Reshaping a minibinder against the toxin HigB-1

The starting design is a 65-residue minibinder whose two helices lie against the bacterial toxin HigB-1. All structures and binding effects described here are a prediction model's plausible estimates, and none has been measured.

Target sequence: MTTRESRLTLRTTLVSISDMIVSFGDKETEALFRRERVRRVDPRIQPAALRKLRYLDSAATLDDLRIPPGNRLEALKGDRAGQHSIRVNDQWRIVFRWADGNAHDVSVMGYH

Starting design: EKEKEKEKEKEKEKEEEERMIRRLMRRVFPKVARESAHLSPEAFDRLFDELYELFESMVREVMAQ

Here is the predicted structure of the unmutated complex.
Amino acid sequence: MTTRESRLTLRTTLVSISDMIVSFGDKETEALFRRERVRRVDPRIQPAALRKLRYLDSAATLDDLRIPPGNRLEALKGDRAGQHSIRVNDQWRIVFRWADGNAHDVSVMGYH
Amino acid sequence: EKEKEKEKEKEKEKEEEERMIRRLMRRVFPKVARESAHLSPEAFDRLFDELYELFESMVREVMAQ
């Protein structure tokens, strides 16, 4: 069995697993997820925000996001009905729409 | 031109590596998280980072061959 065959087997096995995050609500959030430097985002929050984005991307179901409890998974109301949020810190959260088993329009934004 | 082509190929390979890592995390981490819900927030974050790094290392080794 060759290394090339191992790579093909790994790729074939993983092709059937869909991505959890399918779209971003803004370019800054997408750039942050791709580990690009984002000048408009406070650099002190970028590592914590990236980790929370990866938590979201690693979830298989919405309920998975209840762990750890510090995520404070919340269904939003009013103008944001149909959206959810998870906490990055006291000032920042990730907001997303959950539809068809995926996260859409994922954005890092402030509470204020 | 050869250098640009090689750089494009390297970037595409890196994107594929990241996609594989993300899919492995989605397959594995939800179960690990449920079994680790008792950890402090700091320990939970450390566990996540270590698992992500483990998958990074594994995927890179497979793809580098």
């Amino acid at each position: 069995m060759t290394t090339r065959e191992s790579r093909l087997t790994l790729r074939t096995t993983l092709v059937s697993i869909s991505d959890m995050i399918v779209s971003f609500g803004d370019k800054e959030t997408e750039a942050l997820f791709r580990r690009e430097r984002v000048r408009r985002v406070d650099p002190r929050i970028q590592p914590a925000a990236l980790r929370k984005l990866r938590y979201l991307d690693s979830a298989a179901t919405l309920d998975d996001l209840r762990i750890p409890p510090g995520n404070r998974l919340e269904a939003l109301k009013g103008d944001r009905a149909g959206q959810h949020s998870i906490r990055v810190n006291d000032q920042w959260r990730i907001v997303f729409r959950w539809a068809d088993g995926n996260a859409h329009d994922v954005s890092v934004m402030g509470y204020h | 031109e050869k250098e640009k082509e090689k750089e494009k190929e390297k970037e595409k390979e890196k994107e594929e590596e990241e996609r594989m890592i993300r899919r492995l995390m989605r397959r594995v981490f939800p179960k690990v998280a449920r079994e680790s819900a008792h950890l402090s927030p700091e320990a939970f974050d450390r566990l996540f980072d270590e698992l992500y790094e483990l998958f990074e290392s594994m995927v890179r080794e497979v793809m580098a061959q």

On the binder's first helix, M20 and L24 rest against target L14, while R22 and R23 form salt bridges with target D19. On the second, F48 lies against target R54 and Y55, and D45 and D49 pair with target R51. Residues belong to the binder unless marked as the target's. Each variant is made from, and compared with, the best design so far, called the reference.

The first variant is R26K+P30K. R26 hydrogen-bonds to target S18 and A59, and P30 touches target D64. The variant ranks better and becomes the reference. K26 gives up those hydrogen bonds and lies along target I17, M20 and S58, while K30 replaces R34 as the salt-bridge partner of target D64. Lysine may suit both this acidic neighbor and the helix better than proline does, although neither edit is tested alone.

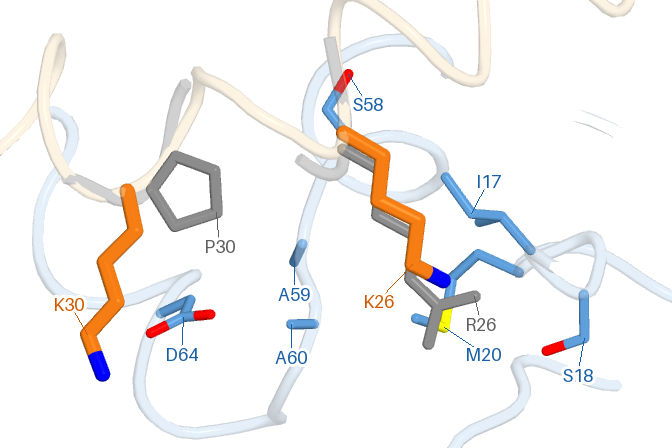
R26K+P30K beside target S18, M20, S58 and D64, with old side chains in gray, new ones in orange and target residues in blue. The close-ups each come from a single predicted structure, whose polar contacts are dashed; the discussion ignores those that don't recur across predictions.

In R19L+K30P, R19 has no stable contact, and K30 pairs with target D64. Predicted affinity decreases. L19 makes no lasting contact either, the salt bridge passes back to R34, and F29, A33 and P41 lose contacts with the target loop from I67 to P69. Proline, which lacks a backbone amide hydrogen, may alter how this helix sits.

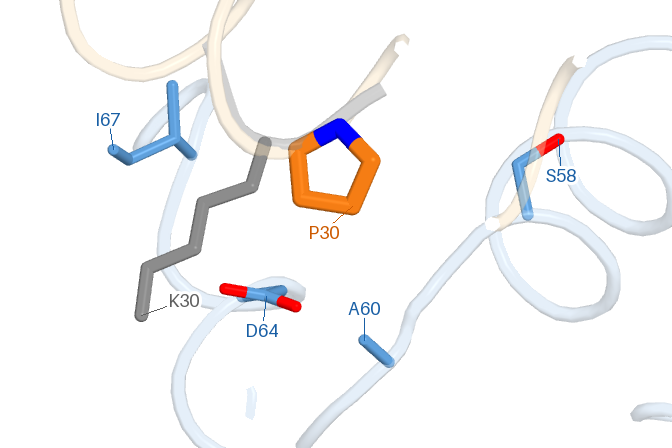
K30P near target A60, D64 and I67.

R22L+R34P+A37R+F48W involves both helices. R22 pairs with target D57, R34 touches target I67, A37 grazes that same residue, and F48 lies against target R51, R54 and Y55. The variant ranks far worse. It cannot be placed reliably, so its contacts are unknown. A lost charge pair, a helix-breaking proline or an oversized ring could each contribute.

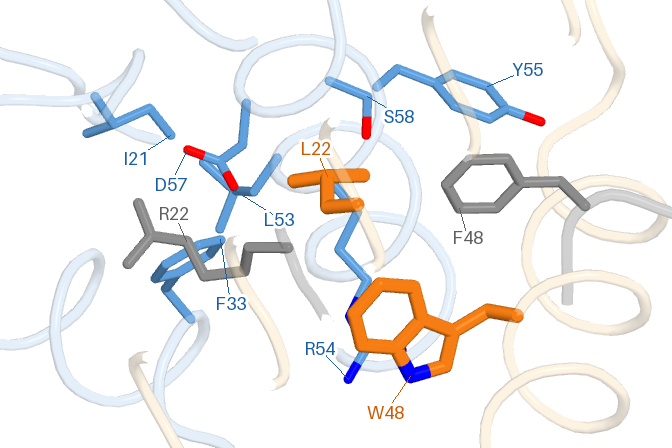
R22L+F48W laid onto the reference pose, near target F33, R54, Y55 and D57.

In E13R+R27L+P41D, E13 has no regular partner, R27 touches target I17, and P41 touches target P69. The predicted effect is positive, and all three edits are carried forward. R13 remains free, L27 keeps the contact with target I17, and D41 hydrogen-bonds to the backbone of target G70. Leucine is a natural neighbor for isoleucine, and aspartate readily accepts a bond from a backbone amide, so either could explain the gain.

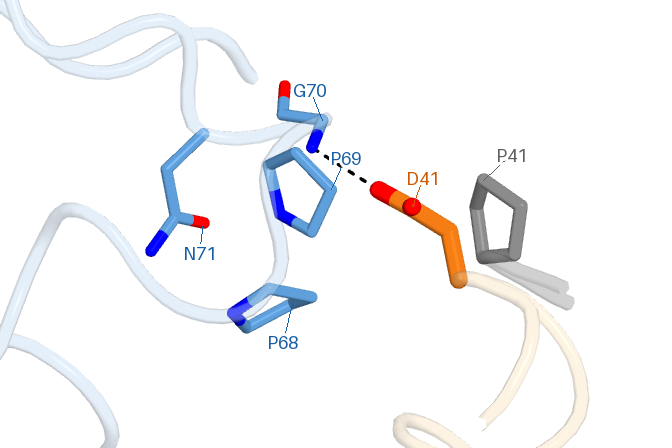
P41D beside target P68, P69 and G70.

Next comes M20I+F29W+K31P+F44T. M20 touches target L10, R11 and L14; F29 meets target Y55 and S58; K31 has no stable contact; and F44 covers target Y55, I67 and P68. This variant is predicted to bind more tightly and becomes the reference. I20 retains only target L14, T44 retains only target P68, W29 keeps the old ring's partners, and P31 stays free. F48 now reaches target S58, and E56 pairs with target R54. A larger ring at 29 and a smaller residue at 44 may together let the helices settle more favorably.

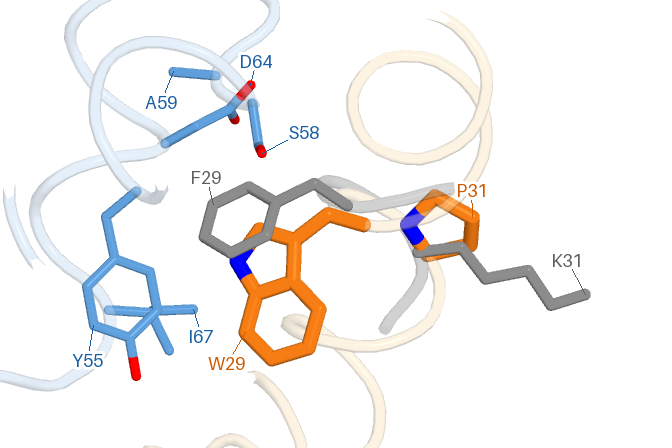
F29W+K31P with target Y55, S58 and D64.

F48R+Y52V+V62A alters the second helix, where F48 and Y52 both lie against target R54 and V62 touches target S6 and R7. The modelled interface deteriorates sharply. R48 hydrogen-bonds to target S58 and the backbone of target R54, but V52 and A62 lose contact. The new bonds probably cannot repay the lost packing and the cost of a positive charge among the target's arginines.

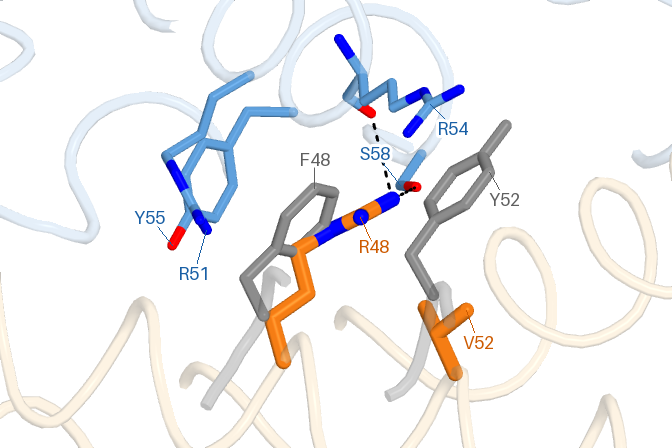
F48R+Y52V beside target R51, R54, Y55 and S58.

In W29F+K30P+T44F+M63R, W29 rests on target Y55 and S58, while K30, T44 and M63 meet target D64, P68 and R7, respectively. Predicted affinity decreases greatly. F44 spreads over target Y55, I67 and P68, but F29 only brushes target S58, P30 cannot keep the salt bridge, and R63 has no lasting partner. The ring at 44 may crowd position 29 away from target Y55, though the other edits cloud this reading.

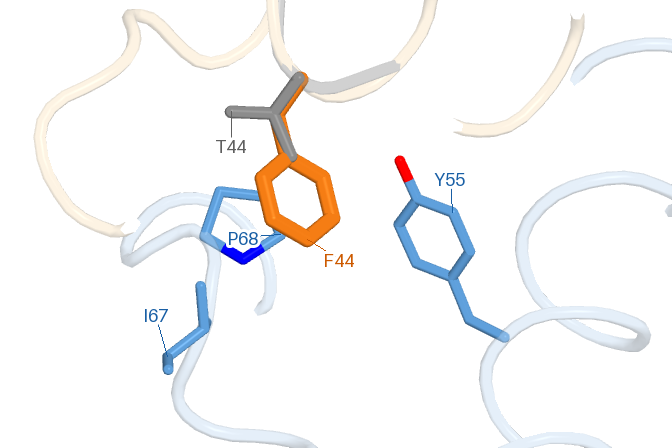
T44F against target Y55, I67 and P68.

K30P+D41Q+T44P replaces the lysine paired with target D64, the aspartate bonded to target G70 and the threonine touching target P68. The variant ranks far worse. The prolines still touch target D64 and P68, but Q41 loses contact, and I20 and L24 leave target L14. Losing the backbone bond while adding a proline to each helix may unsettle the wider interface.

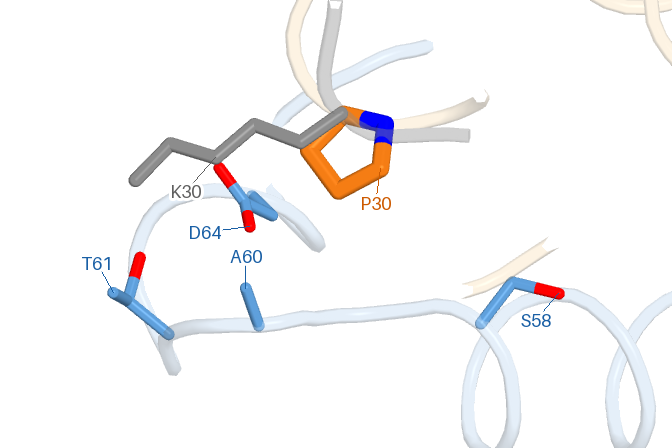
K30P near target A60, T61 and D64.

In R23Y+F48I+V62F+M63A, R23 pairs with target D19 and bonds to the backbone of target I17, F48 lies along the target helix from R51 to S58, and V62 and M63 touch target R7. The predicted effect is strongly negative. No trustworthy arrangement of the complex emerges, perhaps because each helix loses a well-connected residue.

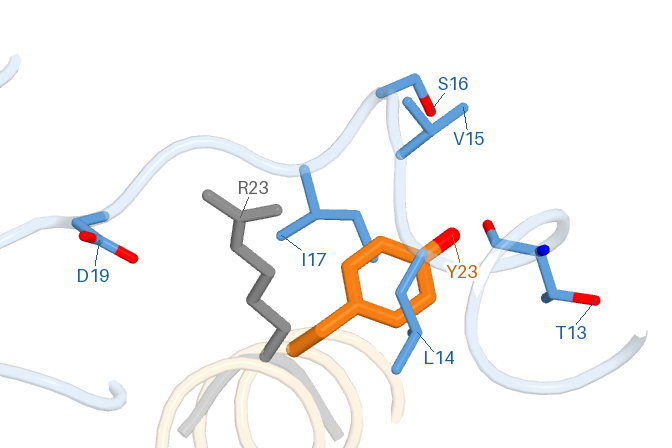
R23Y overlaid on the reference pose, near target L14, I17 and D19.

R19L+K30P is now applied to the current reference, where R19 grazes target D19 and K30 pairs with target D64. The ranking is essentially unchanged, and the reference stays. L19 has no stable contact, and R34 again takes over the salt bridge. The same exchange accompanied a loss earlier, so the cost of these edits seems to depend on the rest of the binder.

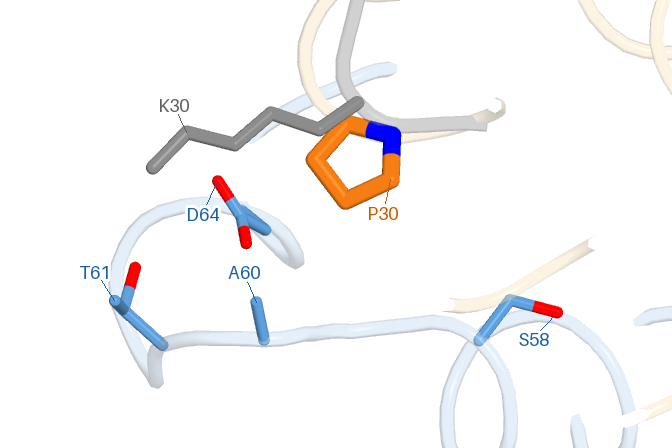
K30P with target S58, A60, T61 and D64.

In M25L+L27W+Y52M, M25 brushes target S58, L27 touches target I17, and Y52 lies against target R54. The variant is predicted to bind much more weakly. Each new residue keeps its predecessor's partner, so the local contacts do not explain the result. Elsewhere, E16 and E56 lose their salt bridges to target R11 and R54, which suggests that the new shapes disturb the overall fit.

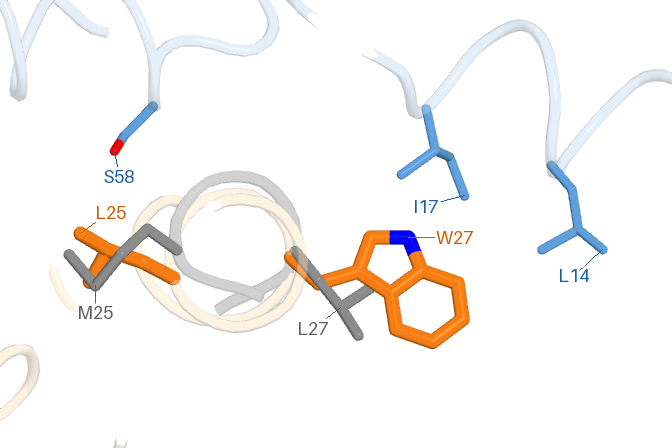
M25L+L27W near target L14, I17 and S58.

L24K+L27I+Y52F changes residues that touch target L14, I17 and R54, respectively. Predicted affinity falls steeply. F52 keeps its partner, but K24 and I27 lose theirs, and the binder shifts, bringing R22 close to the like charge of target R54. A charged lysine facing a hydrophobic patch is a plausible cause, though it is not isolated.

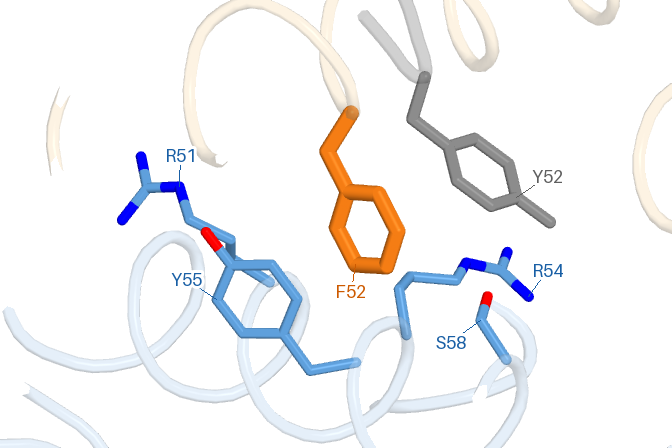
Y52F near target R51, R54 and Y55, with the old binder laid onto the new pose.

E1M+E18D replaces two glutamates that have no stable target contact. The predicted effect is about neutral, and the edits are not kept. Neither new residue engages the target. E16, I20 and V62 lose contacts without evident cost, a warning against reading too much into every distant change.

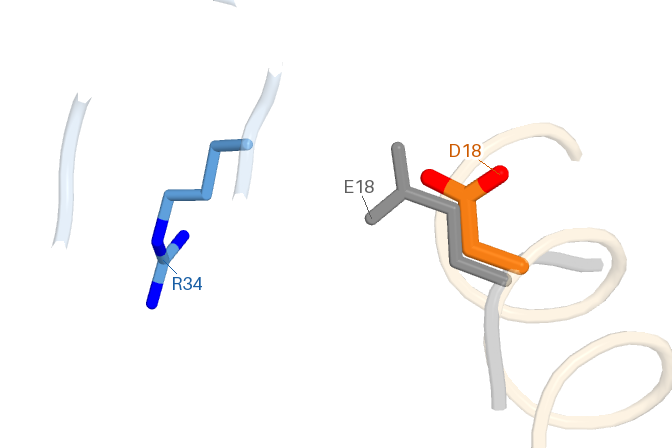
E18D with target R34.

In L27R+T44F, L27 touches target I17 and T44 touches target P68. The modelled interface deteriorates greatly. R27 only skims target T13 and I17. F44 adds contacts with target Y55 and I67, yet D41 leaves target P68 and F48 leaves target S58. The ring may gain its own contacts at its neighbors' expense, although the loss of leucine could matter as much.

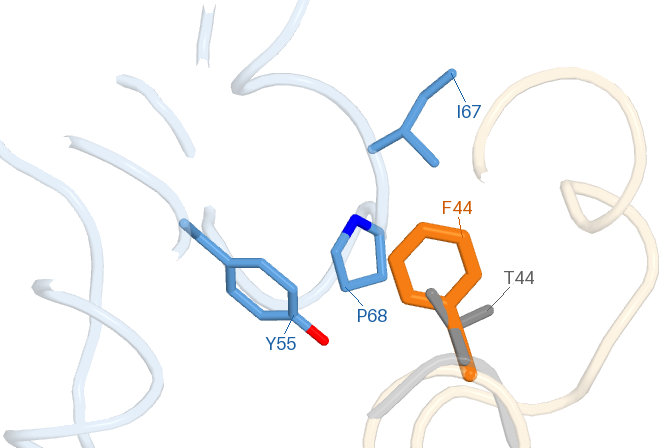
T44F beside target Y55, I67 and P68.

In M25L+E56I, M25 lightly touches target S58, and E56 forms salt bridges with target R35 and R54. The variant ranks worse. L25 keeps the light contact, whereas I56 has no lasting partner. Removing a negative charge beside these arginines is the likelier cause, though the edit at 25 may contribute.

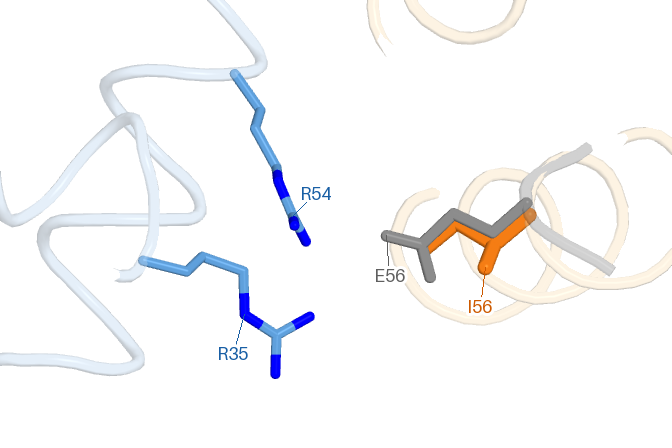
E56I near target R35 and R54.

In R23F+W29N+D41F+D45Q, R23 and D45 pair with target D19 and R51, respectively, W29 rests on target Y55 and S58, and D41 bonds to target G70. Predicted affinity decreases sharply. The binder's position becomes too uncertain to assign contacts. Stripping away charge pairs, backbone bonds and aromatic packing together probably leaves too little to orient it.

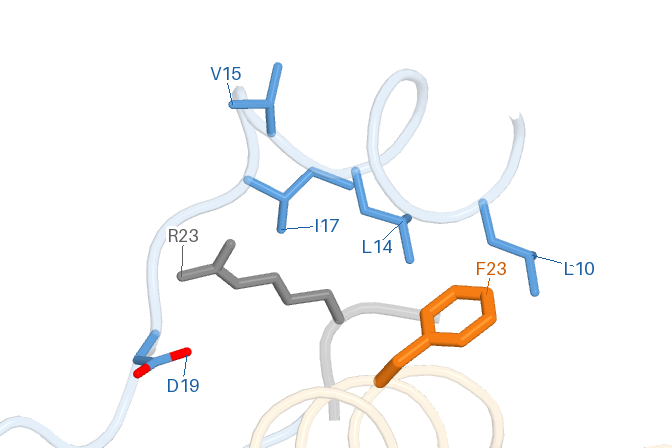
R23F superimposed on the reference pose, near target L14, I17 and D19.

The best design is therefore the fifth variant, which carries E13R+M20I+R26K+R27L+F29W+P30K+K31P+P41D+F44T relative to the starting design. It ranks far better than the start, and its interface is predicted with confidence.

Final design: EKEKEKEKEKEKRKEEEERIIRRLMKLVWKPVARESAHLSDEATDRLFDELYELFESMVREVMAQ

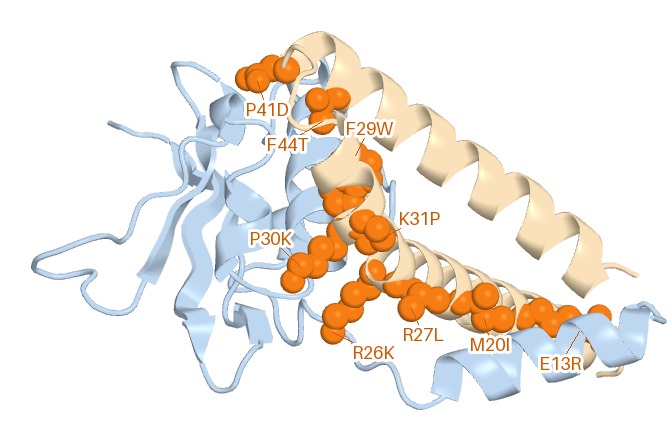
The final complex, with the target in pale blue, the binder in pale orange and side chains that differ from the start as orange spheres.

The predictions favor a binder that matches the target's charges patch by patch. On the first helix, this means positive R22 and R23 facing target D19, with R22 also reaching target D57, and K26 bonding to the backbone of target S18. K30 suits target D64, although it appears replaceable in the final design. On the second helix, acidic D45, D49 and E56 meet the basic surface formed by target R35, R51 and R54, and D41 bonds to the backbone of target G70.

Between these polar anchors, the predictions favor aliphatic residues at 20, 24 and 27 over target L14 and I17, aromatic W29, F48 and Y52 around target R54, Y55 and S58, and a small threonine at 44. Because the edits come in groups, these preferences are inferences. The changes to avoid are those seen in poorly ranked variants: removing the charges at 22, 23, 41, 45 or 56, placing a positive charge at 24, 27 or 48, restoring a bulky ring at 44, and replacing the aromatic residues at 29, 48 and 52.